# Nanobody replacements against PilZ

The target is the pilus assembly protein PilZ from Pseudomonadota.

Target sequence: MLNHDEKRDYIRMDVDCDITYKLADSSEVSTGKCTTLSGAGVSFIADRPFDIGLAMEVSIMPKTQITPPMTAFIEVVRSVKQGDGSYEIAASIKSIKGN

Starting nanobody, numbered sequentially along the chain: QVQLQESGGGLVQPGSSLRLSCAASGFTSNILFMHWVRQAPGKGPEWVSIININGGSSNYATSVKGRFSISRDNPSKTLYLQMNSLRPEDSAVYYCARGFTIIGGILYIPLGRDYRGQGTQVTVSS

Predicted starting complex, target first:
């Protein structure tokens, strides 16, 4: 199984997780790279920050055949400037869009 | 607080079908993905299938694609795995599991007891 030194047992698989994002009231779509994804939230790399509380739509388009694609409605909880000038956007997932 | 319970396993002959069920109890409103995983004696756990909570998208391991079908009934919060054309290599304990996390290009499916059920045995024997 997993290493006993780890706090939890896991299956681990390499994935490539691209993301597109847009503000909820905008048709402008941008691309980025998903850094984390879980049932409660998502984080991704963007070229600019977004204010706390903004509503966004994200589409997660994994290149692997493991995770299915999904579209989610999210709310921004923080933007953190990275060392290379990009921003890591963290957001809570409010709902998953059907289809 | 979420508890998962698998059922529907059994001893069957090759070529048979089985339908596994996974009942969820407790609050499940924040579970976005569910999975089937399996573990044969002497082997590590193997991912089998995943479904979005909305039932719109699913994927399968290559070894079961075309033979197994994952589905979910949202009102009853029950996850299913329809297994057709069963083979001896499908023999394993089957677990349903909730959620995953992606960090840095690595997908983690948690298998700790809080994230999966007790399992149901499927034995395919001639």
């Amino acid at each position: 199984m997993l290493n006993h030194d780890e706090k939890r047992d896991y299956i681990r698989m390499d994935v490539d997780c691209d993301i597109t994002y847009k503000l909820a009231d905008s048709s402008e779509v941008s691309t980025g790279k998903c850094t984390t994804l879980s049932g409660a939230g998502v984080s991704f790399i963007a070229d600019r920050p977004f204010d706390i509380g903004l509503a966004m739509e994200v589409s997660i388009m994994p290149k692997t055949q493991i995770t299915p694609p999904m579209t989610a409605f999210i709310e921004v909880v923080r933007s953190v400037k990275q060392g290379d000038g990009s921003y890591e956007i963290a957001a809570s997932i409010k709902s998953i869009k059907g289809n | 607080q979420v508890q998962l319970q698998e059922s529907g396993g059994g001893l069957v002959q090759p070529g048979s079908s089985l339908r596994l069920s996974c009942a969820a109890s407790g609050f499940t409103s924040n579970i976005l993905f569910m999975h089937w995983v399996r573990q044969a004696p002497g082997k590590g756990p193997e991912w089998v299938s995943i479904i979005n909570i909305n039932g719109g998208s699913s994927n399968y391991a290559t070894s079961v694609k075309g033979r197994f079908s994952i589905s979910r009934d949202n009102p009853s919060k029950t996850l299913y795995l329809q297994m057709n054309s069963l083979r001896p290599e499908d023999s394993a304990v089957y677990y349903c599991a909730r959620g995953f996390t992606i960090i840095g290009g690595i997908l983690y499916i948690p298998l700790g007891r809080d994230y999966r059920g007790q399992g149901t045995q499927v034995t395919v024997s001639s």

All structures and outcomes here are computed predictions; no binding was measured.

## Design 1

Q: Do S to T at position 58, I to N at position 102 and Y to F at position 108 make the binder stickier?

A: No, it is predicted to be far less sticky, so the starting design remains the incumbent. Binder I102 lies against target V15, C17 and L37, binder Y108 against target Y10 and R12, and binder S58 grazes target P68. The variant cannot be placed reliably. Polar asparagine may suit the hydrophobic patch poorly, but no replacement is isolated.

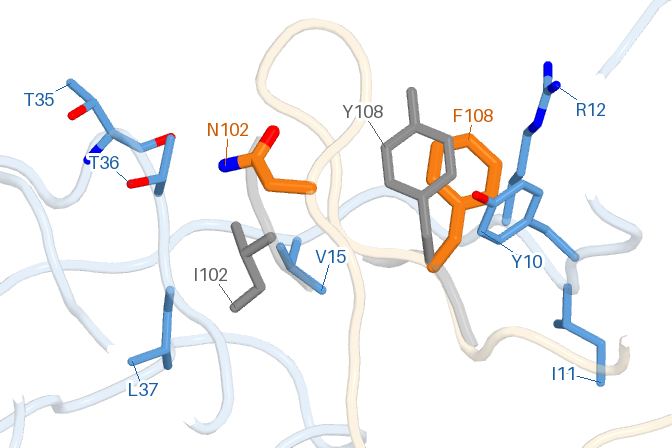
I to N at position 102 and Y to F at position 108, overlaid on the earlier pose near target Y10, R12, V15 and L37, with old side chains gray, new ones orange and target residues blue. The close-ups each come from a single predicted structure, whose polar contacts are dashed; the text goes by what most predictions agree on, which may be fewer bonds.

## Design 2

Q: Are I to R at position 103, G to N at position 104 and Y to T at position 108 predicted to improve on the incumbent?

A: Yes, they are an improvement, and all three carry forward. In the binder's CDR3 loop, R103 rests on target T36, which isoleucine only brushed, and N104 keeps the backbone hydrogen bond with target T35. Binder T108 gives up tyrosine's contact with target Y10, but its small hydroxyl side chain hydrogen-bonds to target R12.

Elsewhere, binder I106 gains contact with target R12, binder N54 loses its bond to target K97's backbone, and binder I109 leaves target M13. More polar side chains may suit this stretch, though the credit cannot be divided.

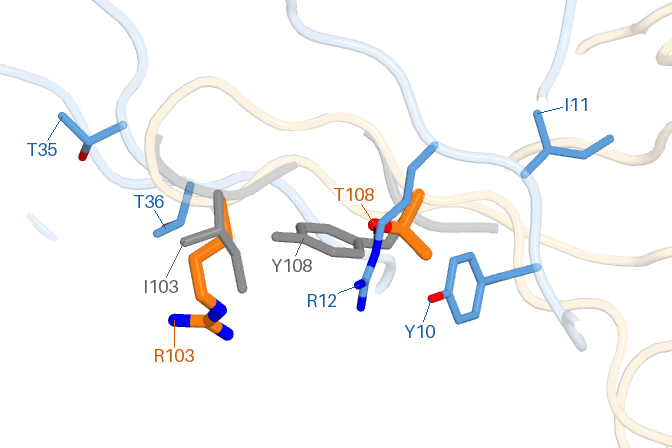
Y to T at position 108 and I to R at position 103, with target Y10, R12, T35 and T36.

## Design 3

Q: Would N to D at position 54, G to V at position 105 and L to T at position 107 disrupt binding?

A: Yes, predicted binding is severely disrupted. Binder G105 and L107 form backbone bonds with target V15 and M13 respectively, while binder N54 skims target I96 through G98. No dependable arrangement emerges for the variant. Losing glycine's flexibility, or leucine's fit against target V15, could be responsible.

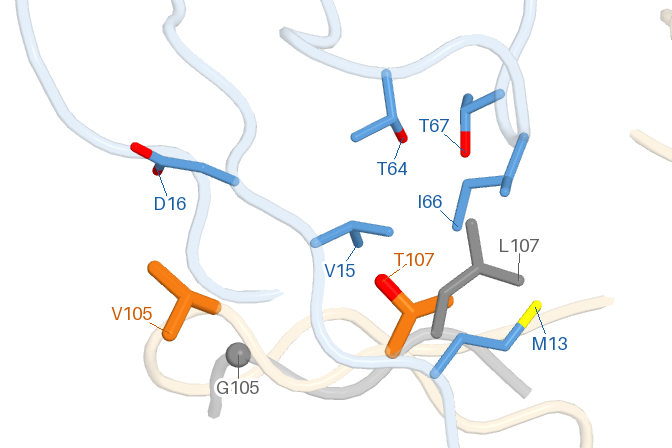
L to T at position 107 and G to V at position 105, with target M13 and V15.

## Design 4

Q: Does binding rise after L to F at position 111?

A: No, it is predicted to fall. Binder L111 lies along target D9, Y10 and I11. Phenylalanine keeps the backbone bond and contact with D9 but loses the other two, suggesting that a rigid ring follows this surface less well.

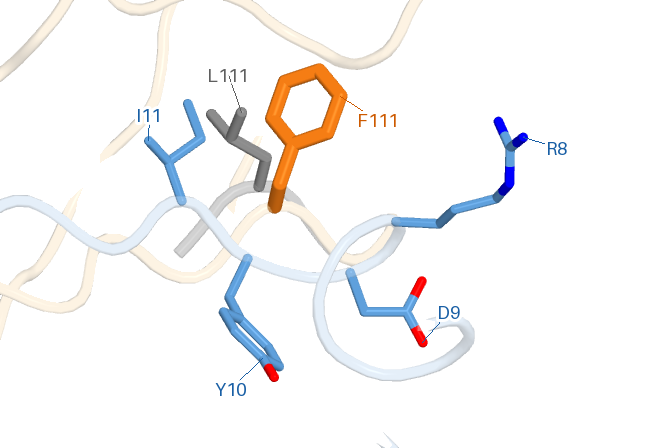
L to F at position 111, with target D9, Y10 and I11.

## Design 5

Q: Do S to V at position 57, R to D at position 103 and T to Y at position 108 make the association less stable?

A: Yes, the modelled association becomes less stable. Binder V57 settles onto target P68, but binder D103 scarcely reaches target T36. Binder Y108 regains target Y10 and forfeits the hydrogen bond to target R12. Any of the three replacements could contribute.

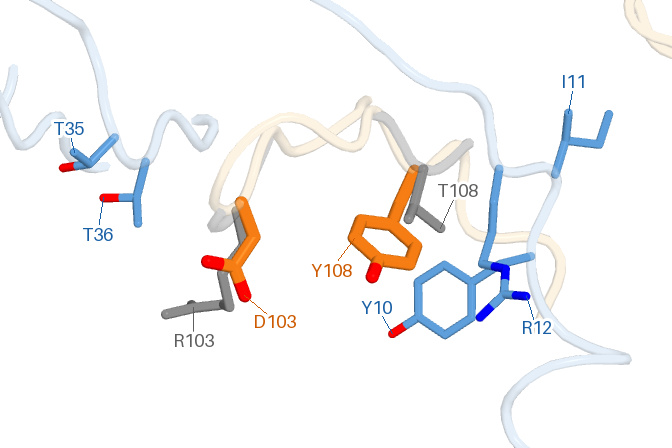
T to Y at position 108 and R to D at position 103, with target Y10, R12 and T36.

## Design 6

Q: Would I to P at position 109 count as affinity-maturing?

A: No, it sharply erodes predicted affinity. Binder I109 pairs its backbone with that of target I11, whereas the variant has no trustworthy placement. Proline lacks an amide hydrogen and restricts the backbone, so it probably spoils this strand pairing.

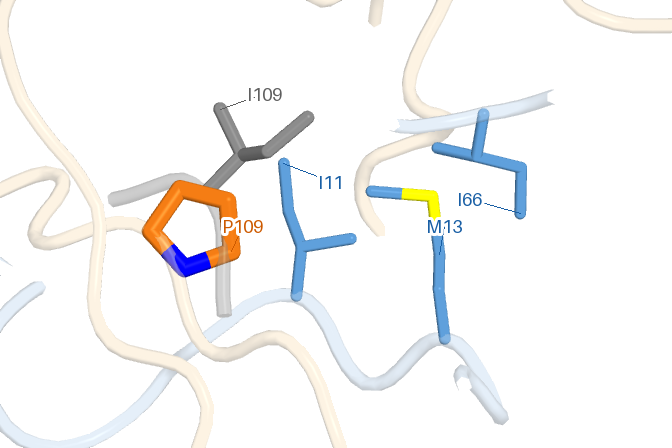
I to P at position 109, with target I11, M13 and I66.

## Design 7

Q: Do N to S at position 30, S to A at position 58 and T to E at position 108 make the binder stickier?

A: No, it is expected to be less sticky. Binder positions 30 and 58 stay at the fringe, by target G39 and P68 respectively. Binder E108 contacts target Y10 and exchanges threonine's hydrogen bond to target R12 for a salt bridge. These attractive-looking contacts do not explain the decline.

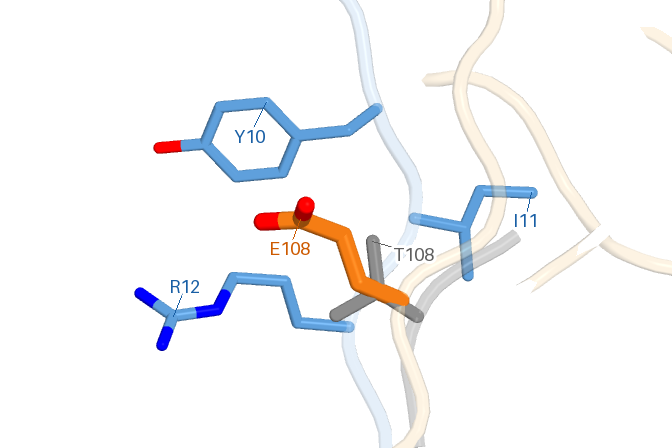
T to E at position 108, with target Y10, I11 and R12.

## Design 8

Q: Are N to S at position 30, F to H at position 100 and T to E at position 108 predicted to improve on the incumbent?

A: No, they are a step backward. Binder S30 remains peripheral, and binder E108 again pairs with target R12. Binder F100 leans on target L37, which the more polar histidine hardly reaches. That loss may matter, but design 7 also declines with the other two replacements.

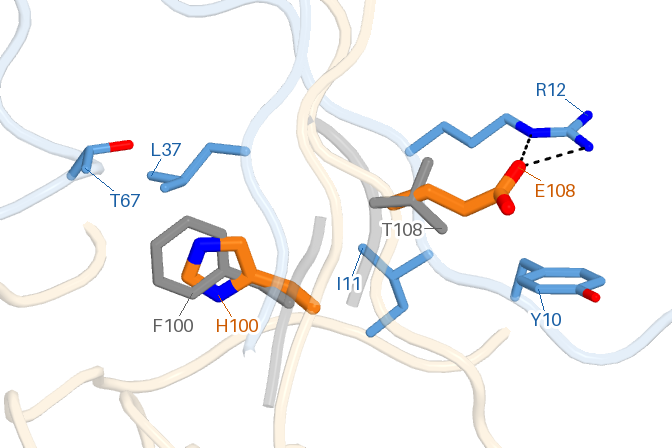
T to E at position 108 and F to H at position 100, with target Y10, R12 and L37.

## Design 9

Q: Would I to Q at position 106, L to I at position 107 and I to V at position 109 disrupt binding?

A: Yes, computed binding is badly disrupted. Binder Q106 still meets target R12, and binder V109 keeps its backbone bond with target I11. Binder I107 retains leucine's interactions and adds packing against target M13, I66 and T67. The contacts leave the large drop unexplained.

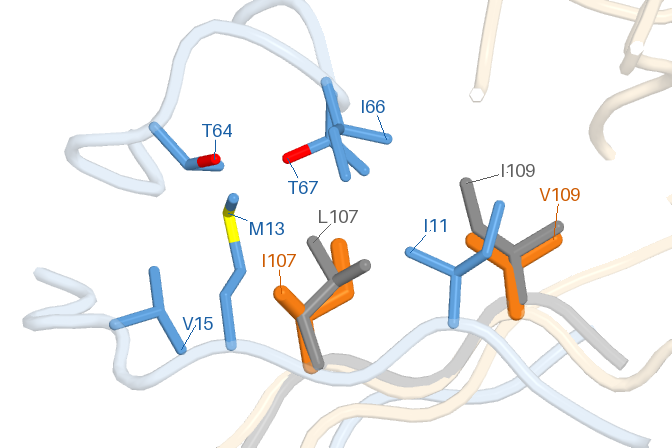
L to I at position 107 and I to V at position 109, with target I11, M13, V15 and T67.

## Design 10

Q: Does binding rise after I to F at position 102?

A: No, it is predicted to fall steeply. Binder F102 keeps isoleucine's contacts with target V15, C17 and L37, including the backbone bond, and spreads onto target C34, T35 and T36. The ring may fit this patch poorly: touching more residues need not mean fitting better.

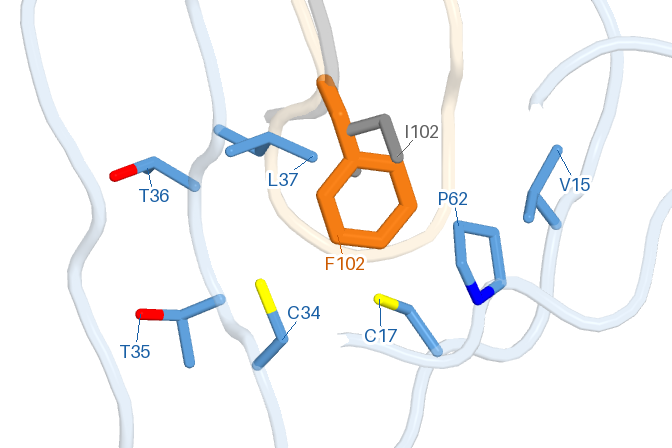
I to F at position 102, with target V15, C17, C34 and L37.

## Design 11

Q: Does S to V at position 57, alone, make the association less stable?

A: Yes, it is predicted to be less stable. Binder S57, in CDR2, lightly touches target P68 and P69, while valine presses on P68. The extra contact does not help, perhaps because this edge prefers a small polar residue. This replacement may therefore contribute to design 5's decline.

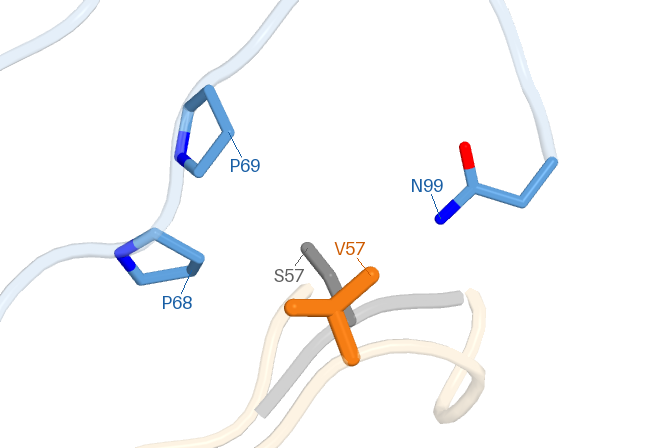
S to V at position 57, with target P68, P69 and N99.

## Design 12

Q: Would I to N at position 50 count as affinity-maturing?

A: No, it erodes modelled affinity. Binder I50 sits against target P68, whereas asparagine only grazes target I66 and P68. The nonpolar proline ring probably favors a well-fitted hydrocarbon partner over an amide.

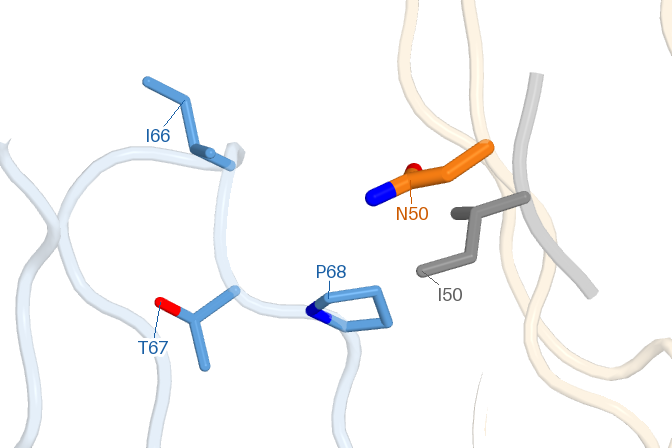
I to N at position 50, with target I66, T67 and P68.

## Design 13

Q: Do N to P at position 30, L to I at position 32 and L to P at position 107 make the binder stickier?

A: No, it is predicted to be much less sticky. In the incumbent's CDR1, N30 brushes target G39, and L32 contacts target G39, M70 and I96. The variant's position on the target is uncertain. Proline plausibly disturbs the backbone pairing of binder position 107 with target M13, though the other replacements may also hurt.

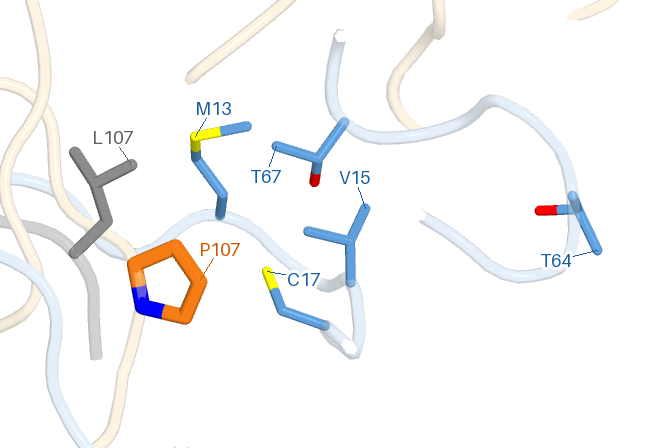
L to P at position 107, with target M13, V15 and T67.

## Design 14

Q: Are I to L at position 50, G to L at position 56 and L to I at position 111 predicted to improve on the incumbent?

A: No, they are a step backward. Binder L50 keeps target P68 and adds target I66, while binder I111 preserves the contacts with target D9 through I11. Binder position 56 shifts its faint contact from target N99 to G98. Nothing here clearly explains the decline; altered branching or lost glycine flexibility might.

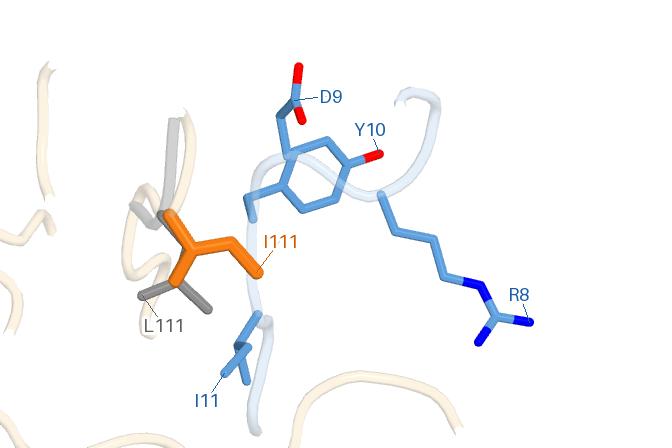
L to I at position 111, with target D9, Y10 and I11.

## Design 15

Q: Would L to I at position 107, alone, disrupt binding?

A: Yes, predicted binding is severely disrupted. Binder I107 keeps the backbone bond with target M13 and the contact with target V15, and adds packing on M13, so lost contacts are no explanation. Leucine's particular shape may be needed, since isoleucine differs only in branching nearer the backbone. This replacement could account for much of design 9's drop.

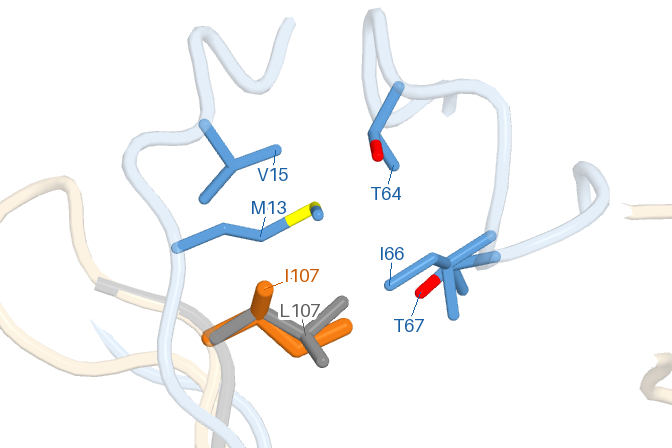
L to I at position 107, with target M13, V15, I66 and T67.

## Design 16

Q: Does binding rise after F to Y at position 100, I to V at position 102 and L to Q at position 107?

A: No, computed binding falls sharply. Binder Y100 and Q107 each gain a hydrogen bond to target T67, while the shorter binder V102 loses target C17. The backbone bonds survive. The new polar bonds may not compensate for a poorer hydrophobic fit, but the effects cannot be separated.

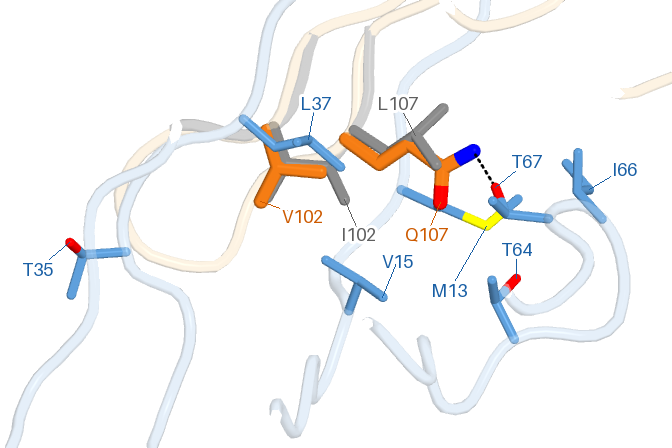
L to Q at position 107 and I to V at position 102, with target M13, V15, L37 and T67.

## Design 17

Q: Does G to D at position 55 make the association less stable?

A: No, the predicted association becomes far more stable, and this design becomes the incumbent. Binder G55 skims target N99, and aspartate likewise only skims target P69 and G98. Its neighbors engage more closely: binder N52 meets target P68, binder S57 meets target P69, and binder N59 hydrogen-bonds to target I66's backbone. Binder L32 loses target G39. Aspartate may act indirectly, steadying CDR2 in a shape that suits this target loop.

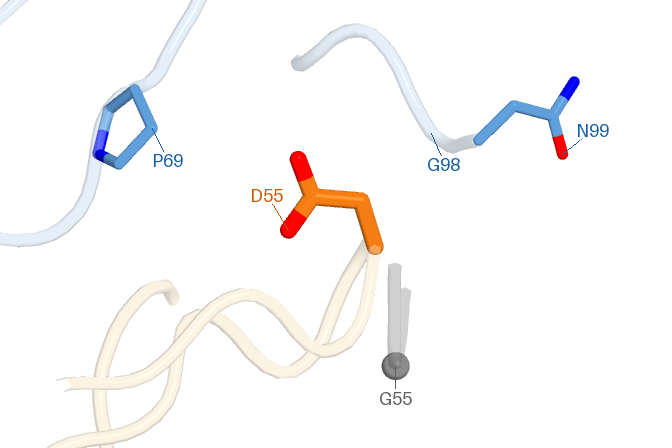
G to D at position 55, with target P69, G98 and N99.

## What PilZ wants from a binder

Design 17 is the best overall and is predicted to bind far better than the start. It carries G to D at position 55, I to R at position 103, G to N at position 104 and Y to T at position 108.

Final sequence: QVQLQESGGGLVQPGSSLRLSCAASGFTSNILFMHWVRQAPGKGPEWVSIININDGSSNYATSVKGRFSISRDNPSKTLYLQMNSLRPEDSAVYYCARGFTIRNGILTIPLGRDYRGQGTQVTVSS

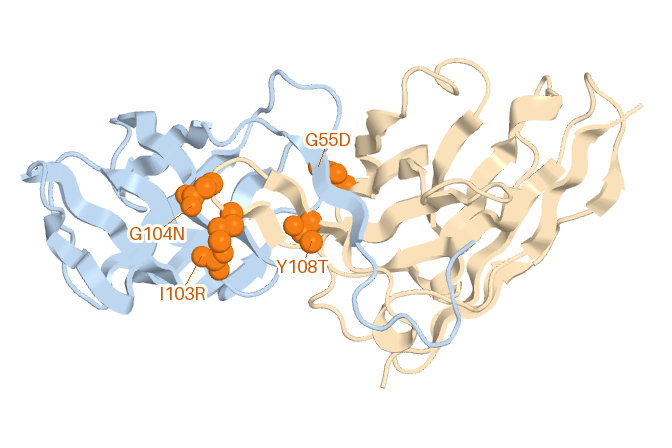
The final complex, with the target pale blue, the binder pale orange and side chains that differ from the start as orange spheres.

The predictions favor a CDR3 that pairs backbones with the target: binder positions 102, 104, 105, 107, 109 and 111 with target L37, T35, V15, M13, I11 and D9, respectively. They favor precisely shaped aliphatic side chains at binder I102, L107 and L111, with F100 retained against target L37. Polar binder R103, N104 and T108 are favored as a set.

Along target Q65 through P69, the predictions favor hydrophobic I50, small polar S57 and especially D55 in the binder, with N52 and N59 supplying hydrogen bonds. Binder V37, P45 and W47 cover target I11, although no design tests them.

The predictions argue against proline in the paired strand, phenylalanine at binder position 102 or 111, and even isoleucine at 107. Extra contacts or a new salt bridge do not by themselves ensure better predicted binding.